# A nanobody against a helical face of 5-carboxymethyl-2-hydroxymuconate isomerase

The chemical problem at this site was to cover a mixed surface, where nonpolar patches on helices lay among charged side chains and beside a largely polar loop. Burying nonpolar surface generally helps a complex, whereas taking water from a charge is costly unless a partner replaces it. The target was 5-carboxymethyl-2-hydroxymuconate isomerase from the Telluria group, and the binder was a nanobody. All structures and binding effects here were computed rather than measured, and may be mistaken.

Target sequence: MPHLRIEYTGNLDGHVDMQALCNVLCRTLTQFQDETGNSVFPLTGTRVLAYPAPYAAVADGADDRAFLYLLLRIAPGRPQPLLDAVGKALLAQVDCALAPVTALRSIRATLQFDEGRPVYEGKWASA

Starting nanobody: EVQLLESGGGEVQPGGSLRLSCAASGFTISTDAMSWYRQAPGKQREWVSVIFANGAKFYAESVKGRFTISRDNAKNTLYLQMSSLRAEDTAVYYCAKFDDTPGGVGRIYWGQGTLVTVKP

This is the structural model for those sequences.
Amino acid sequence: MPHLRIEYTGNLDGHVDMQALCNVLCRTLTQFQDETGNSVFPLTGTRVLAYPAPYAAVADGADDRAFLYLLLRIAPGRPQPLLDAVGKALLAQVDCALAPVTALRSIRATLQFDEGRPVYEGKWASA
Amino acid sequence: EVQLLESGGGEVQPGGSLRLSCAASGFTISTDAMSWYRQAPGKQREWVSVIFANGAKFYAESVKGRFTISRDNAKNTLYLQMSSLRAEDTAVYYCAKFDDTPGGVGRIYWGQGTLVTVKP
């Protein structure tokens, strides 16, 4: 199931609408269909969580350096062209969210996918 | 210089069809992933479709079965064929190119957009 974790430098708070970014990334994942028209990711298993780093150092340490690290954890077995398409769709949303801030910060973002089967996975739900 | 020029937008009735074009210059569209996005008034820009160099195509669920992405490599032009249009398809449509150059800065190039209005 897809879990998208975002870690970012705190100097983006107040400049990037992180809730809006999480919302659009989640919609991008849940709306994505493969070549045969099937949903790639389950609706109930998809989440996007974002975390400001309370302490950070980026590159040369200048005050205007900013960074977002996005890690998508997914089950294995999807073909590489599908994963490339998902990655580009997500990264374009990051570009849209960050574009207004580039006048104020030197920003880089990295999106990585991490495939694996957990050794154990328990699930709990209220409904 | 990479340039993307969208055209083909306009007003249409529900159920109608439009074909959007994106004329590309400064690169060869057959070697890169090319995408369509749209932005409705007051909403975030959303992904619509992508075509890869190898011809693989992917679509957002909201447009699957109604929209078809394609390209004409001889004209260096990307297309979006839209059919069965609905009011919720009203948006400015953008063409996008990903910078896949090794060692590049990873930028996405956007066109200026073309407005599609589906009358209620």

Numbering ran sequentially along each chain, with no antibody scheme applied.

## The aromatic side chains of CDR2 and CDR3

In the F58V variant, predicted recognition of the target was far poorer than in the starting design. The binder's Phe58, in CDR2, had lain between target loop residues Phe32, Asp34 and Glu35 and target helix residues Pro81, Leu82 and Ala85. With valine, the nanobody could not be placed reliably. The short, branched side chain probably failed to span loop and helix, and Phe58 stayed.

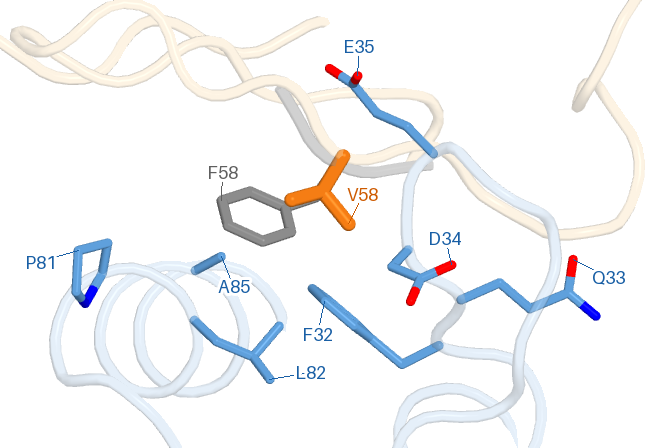
F58V near target Phe32, Asp34, Leu82 and Ala85, with the old side chain gray, the new one orange and target residues blue. Throughout, dashed lines are the polar contacts of just the one model drawn; only those that persist from model to model count as bonds in the text.

F98E was flagged for a possible large loss of predicted affinity. Phe98, in the binder's CDR3, had rested against target Lys88 and Ala92, and the variant had no dependable binding geometry. Glutamate could in principle pair with lysine, but putting a charge where a ring had covered nonpolar surface presumably cost more. The mutation was dropped.

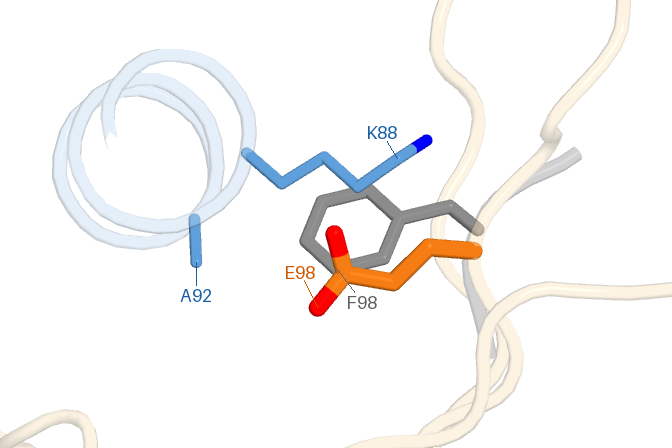
F98E beside target Lys88 and Ala92.

As a variant of the starting design, F58R was predicted to be a much weaker binder. No credible arrangement replaced the ring's contacts around target Phe32 and Leu82. Although target Asp34 and Glu35 offered negative charge nearby, the result suggested that this niche was too nonpolar for arginine. Phe58 was retained.

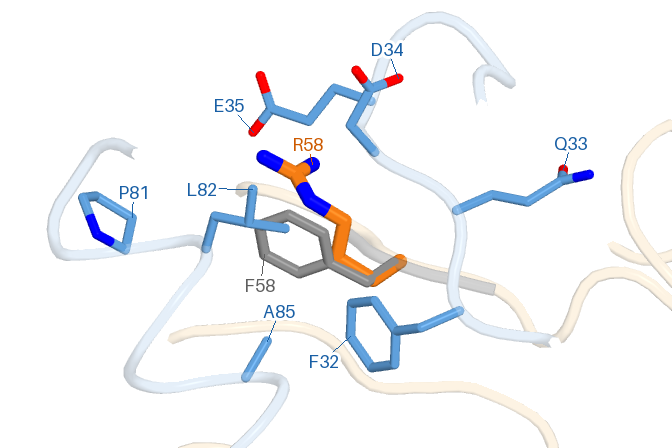
F58R overlaid on the earlier design's pose, among target Phe32, Asp34, Glu35 and Leu82.

The F52L variant's modelled engagement with the target likely intensified greatly. In CDR2, Phe52 had contacted target Asp84, Ala85 and Lys88, whereas Leu52 sat against Pro81 and Ala85. The binder's framework residue Tyr37 also gained a hydrogen bond to the backbone of target Ala89. The smaller, still nonpolar leucine may have let the nanobody settle more comfortably on the helix. This became the best design so far.

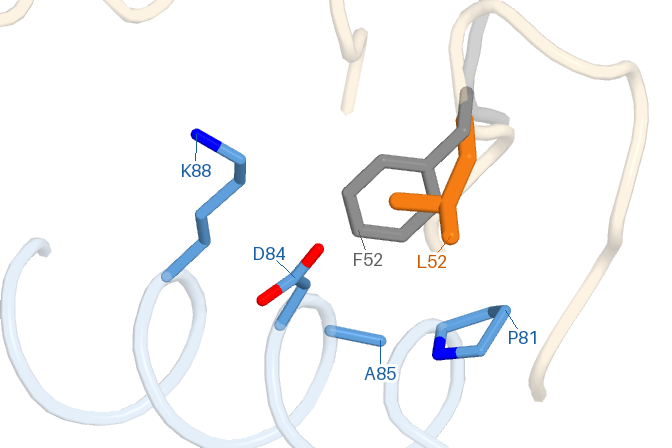
F52L against target Pro81, Asp84, Ala85 and Lys88.

## The CDR3 rim

By prediction, V105L likely left complex formation about as it was. Valine and leucine at this CDR3 position both only grazed target Arg108, so the extra carbon apparently found little to cover. Val105 stayed.

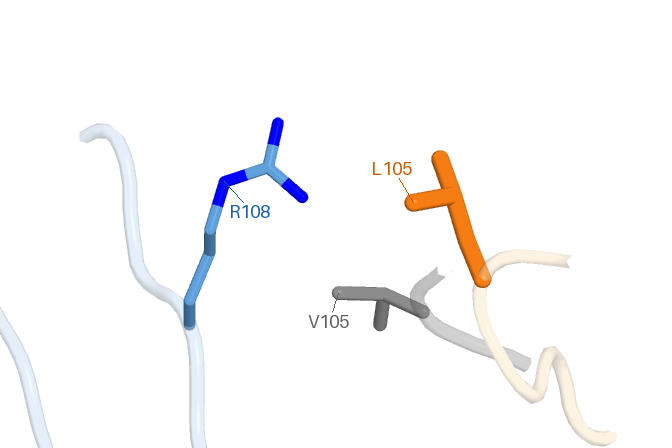
V105L near target Arg108.

In the D100Q/T101E/V105P variant, computed recognition roughly equalled that of the best design so far. The binder's Asp100 had formed a salt bridge with target Lys88, while Gln100 found no lasting partner. Position 101 made no persistent contact either way, and Pro105 merely brushed target Arg108. Elsewhere, binder Lys64 gained a hydrogen bond to the backbone of target Gly37. The salt bridge may have been worth little, or the other changes may have offset its loss. None of these mutations was kept.

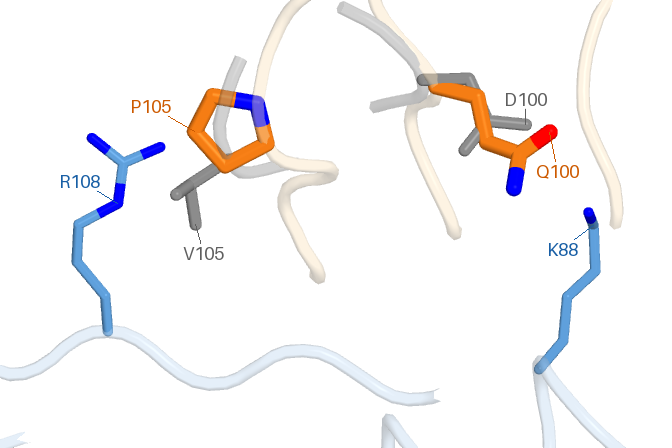
D100Q and V105P with target Lys88 and Arg108.

## The CDRs along the helix and loop

L52I/F58I/F98M drew a flag for a possible steep fall in predicted affinity. Binder Leu52 had covered target Pro81 and Ala85, binder Phe58 had bridged loop and helix, and binder Phe98 had by now lain against target Lys88 and Leu91. The variant had no trustworthy placement and was discarded. Staying hydrophobic was apparently not enough, although no single mutation could be blamed.

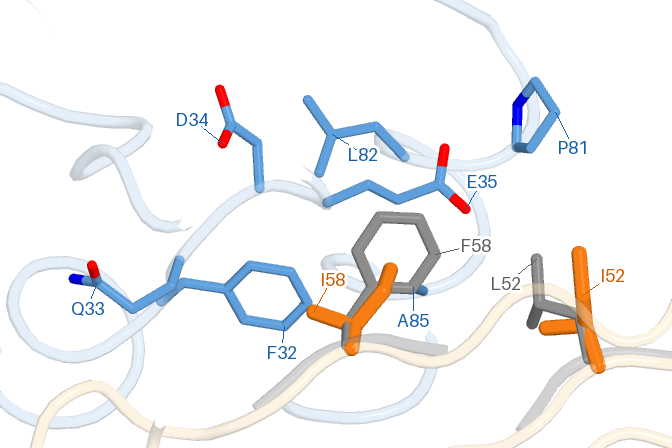
F58I and L52I overlaid on the earlier design's pose, near target Phe32, Pro81, Leu82 and Ala85.

As a variant of the best design so far, F58R/Y59H/F98N was a far weaker predicted binder, with no well-defined complex. It removed the rings facing target Phe32 and Lys88, and altered CDR2 residue Tyr59, whose backbone had hydrogen-bonded to that of target Gln33. F58R had been damaging alone and might have sufficed here, but the contributions were not separated. The set was dropped.

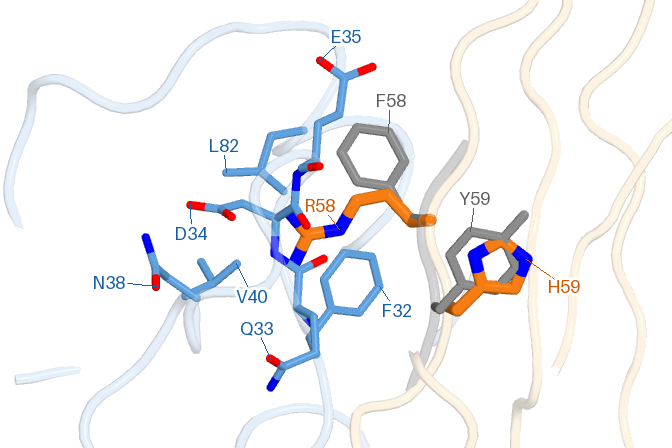
F58R and Y59H overlaid on the earlier design's pose, near target Phe32, Gln33, Asp34 and Glu35.

The A33R variant's computed engagement likely faded sharply. Ala33, in the binder's CDR1, had sat against target Lys88, and with arginine the model gave no reliable docking. A bulky cation beside that lysine plausibly brought both crowding and repulsion. Ala33 remained.

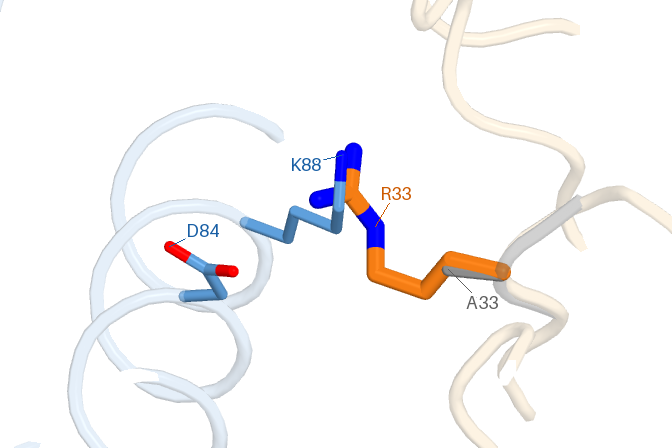
A33R overlaid on the earlier design's pose, beside target Asp84 and Lys88.

D32S/K57I/I108V likely favored complex formation in the model. Binder position 32, in CDR1, had no stable target contact before or after. In CDR2, Lys57 had skimmed target Glu35, while Ile57 held no contact. In CDR3, Val108 met target Ala92 and Asp95 just as isoleucine had. These contacts did not explain the gain, and the mutations were carried forward together as the best design so far.

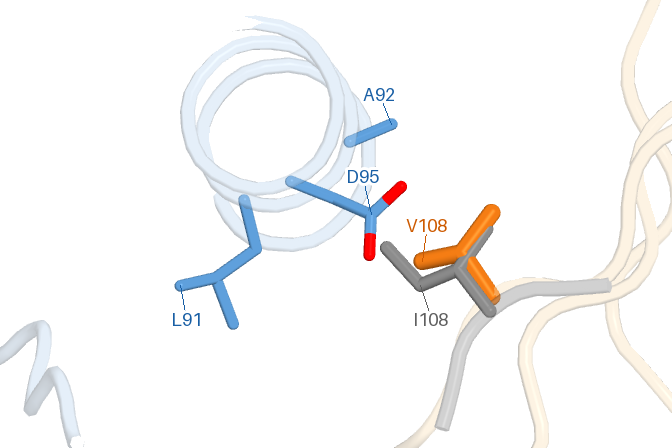
I108V beside target Leu91, Ala92 and Asp95.

## CDR2 and its neighbors

In the Y59Q variant, predicted recognition was about equal to that of the best design so far. The binder's Gln59 preserved the main-chain hydrogen bond with target Gln33, an interaction that does not involve the side chain. Binder Glu61 and Lys64 gained hydrogen bonds to target Gln31 and Gly37 respectively, while binder Gln44 lost its bond to target Ala20. These shifts seemed to balance, and Tyr59 stayed.

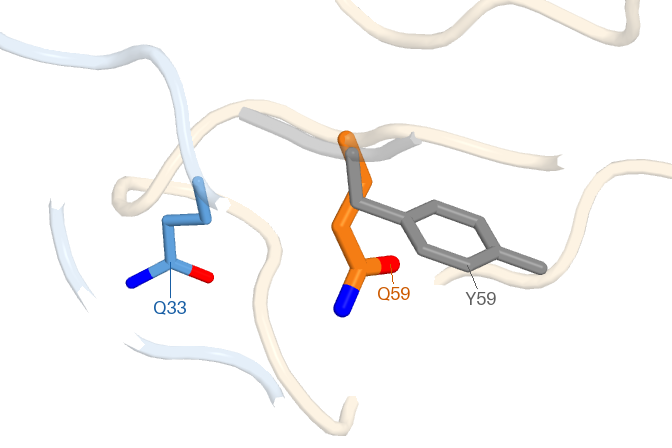
Y59Q with target Gln33.

The flag on L52W was a possible large loss of computed affinity. Binder Leu52 had fitted against target Pro81 and Ala85, but tryptophan left the complex without a convincing geometry. Since leucine had also outperformed phenylalanine, the space beside this helix probably suited a compact side chain better than a ring. Leu52 was retained.

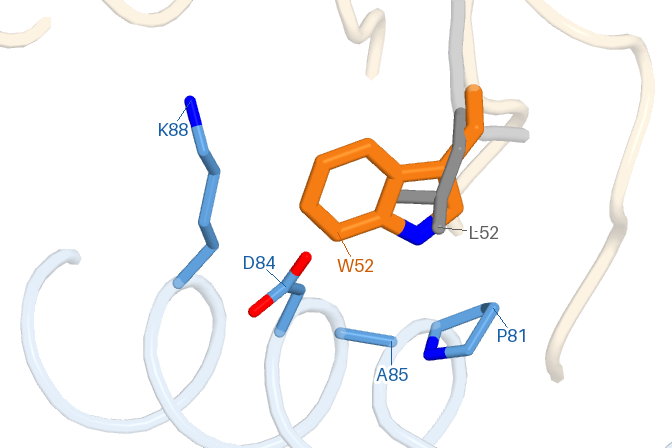
L52W against target Pro81, Asp84, Ala85 and Lys88.

Tried again, now on the best design so far, F58V was a weaker predicted binder, though the drop was less severe than before. This time the complex could be interpreted: binder Val58 still reached target Phe32 and Ala85, but no longer Asp34, Pro81 or Leu82. The backbone bond from binder Tyr59 to target Gln33 also disappeared. Binder Leu52 shifted from target Ala85 to Lys88, and binder Trp47 and Val50 picked up target Gln31 and Ala85 respectively. The ring, which was kept, appeared both to fill its niche and to hold the adjacent backbone in register.

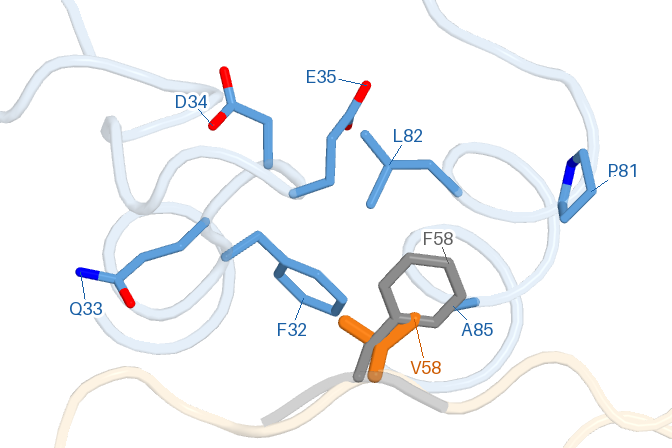
F58V among target Phe32, Gln33, Asp34, Pro81, Leu82 and Ala85.

The F98I variant's modelled engagement likely remained steady. Binder Ile98 kept the contact with target Lys88 but lost Leu91, while binder Tyr37, Trp47 and Leu52 gained contacts with target Gln93, Thr28 and Lys88 respectively. Set beside F98E, this suggested that nonpolar character mattered more here than aromaticity. The mutation was not adopted.

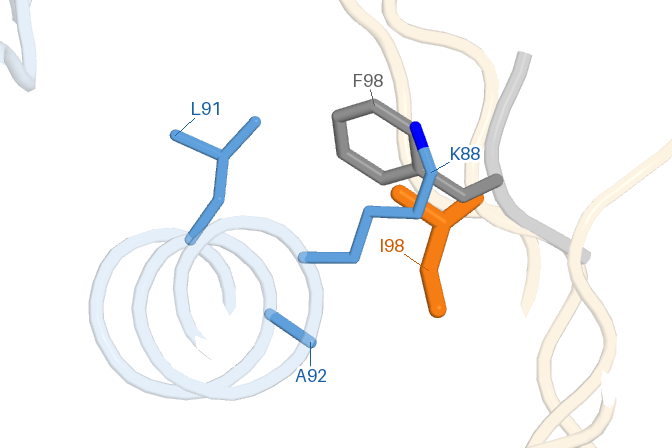
F98I beside target Lys88, Leu91 and Ala92.

Y59N likely left predicted complex formation essentially unaffected. Binder Asn59 maintained the backbone bond to target Gln33, and binder Lys64 gained a hydrogen bond to the backbone of target Gly37. As with glutamine, the main chain seemed to do the work at this position. Tyr59 was left in place.

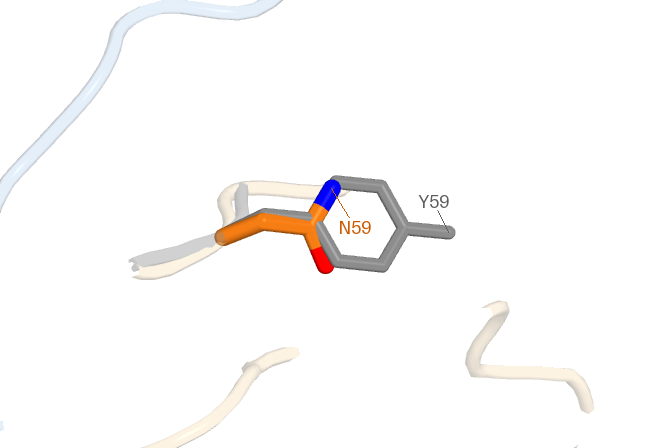
Y59N, with no target residue close enough to be drawn.

## The edges of the interface

In the G106A variant, predicted recognition improved over the best design so far. Gly106, in the binder's CDR3, had made no sustained contact, and alanine only lightly touched target Leu91. Binder Tyr37 meanwhile lost its hydrogen bond to target Ala89, so the contacts hardly accounted for the gain. Alanine restricts backbone motion and may have steadied the loop. The mutation was carried forward.

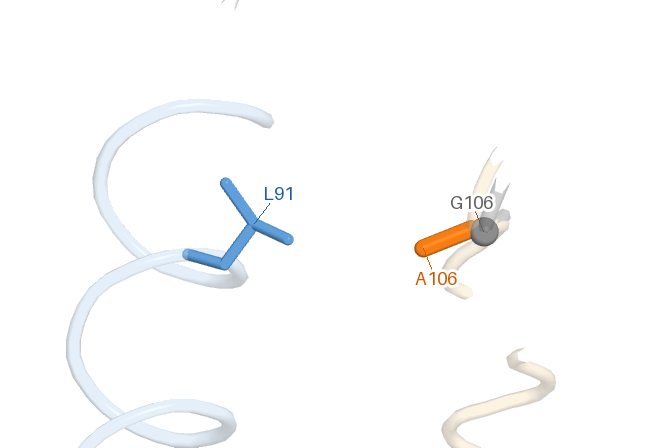
G106A near target Leu91.

A56S was flagged as possibly making no difference to predicted affinity. In the binder's CDR2, Ala56 had just reached target Glu35 and Pro81, and serine formed a hydrogen bond with Glu35. That bond probably did little more than replace bonds to water, and Ala56 stayed.

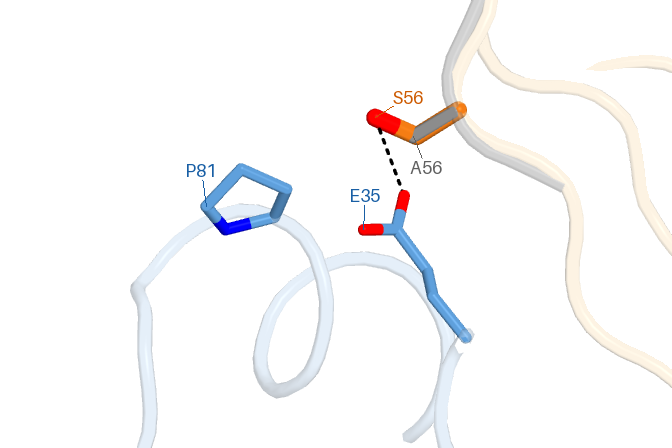
A56S with target Glu35 and Pro81.

## The whole interface

The best design overall carried D32S/F52L/K57I/G106A/I108V. It was predicted to bind far better than the start, with a confidently modelled interface.

Final nanobody: EVQLLESGGGEVQPGGSLRLSCAASGFTISTSAMSWYRQAPGKQREWVSVILANGAIFYAESVKGRFTISRDNAKNTLYLQMSSLRAEDTAVYYCAKFDDTPGGVARVYWGQGTLVTVKP

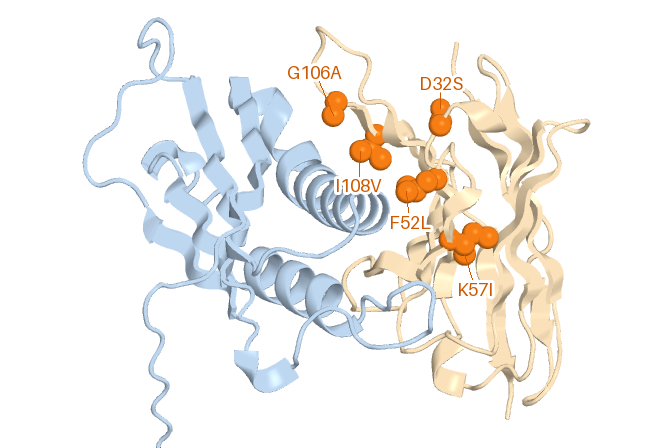
The whole final complex, with the target pale blue, the binder pale orange and side chains that differ from the start as orange spheres.

The predictions favored a binder with a closely fitted nonpolar center: phenylalanine at 58 to span the target's loop and helix, leucine at 52, a hydrophobic residue such as phenylalanine or isoleucine at 98, and a small alanine at 33. They also favored Ala106 and, as a group, Ser32, Ile57 and Val108. The binder's framework supplied further packing through Tyr37, Trp47 and Trp110, and a salt bridge from Glu46 to target Arg27, although no variant tested these residues.

Binder position 59 tolerated different side chains while its backbone bond survived, and neither extra bulk at 105 nor a new hydrogen bond at 56 brought a predicted benefit. The changes to avoid, by these predictions, were shortening or charging residue 58, placing a large ring at 52, and setting glutamate at 98 or arginine at 33 against the target's Lys88.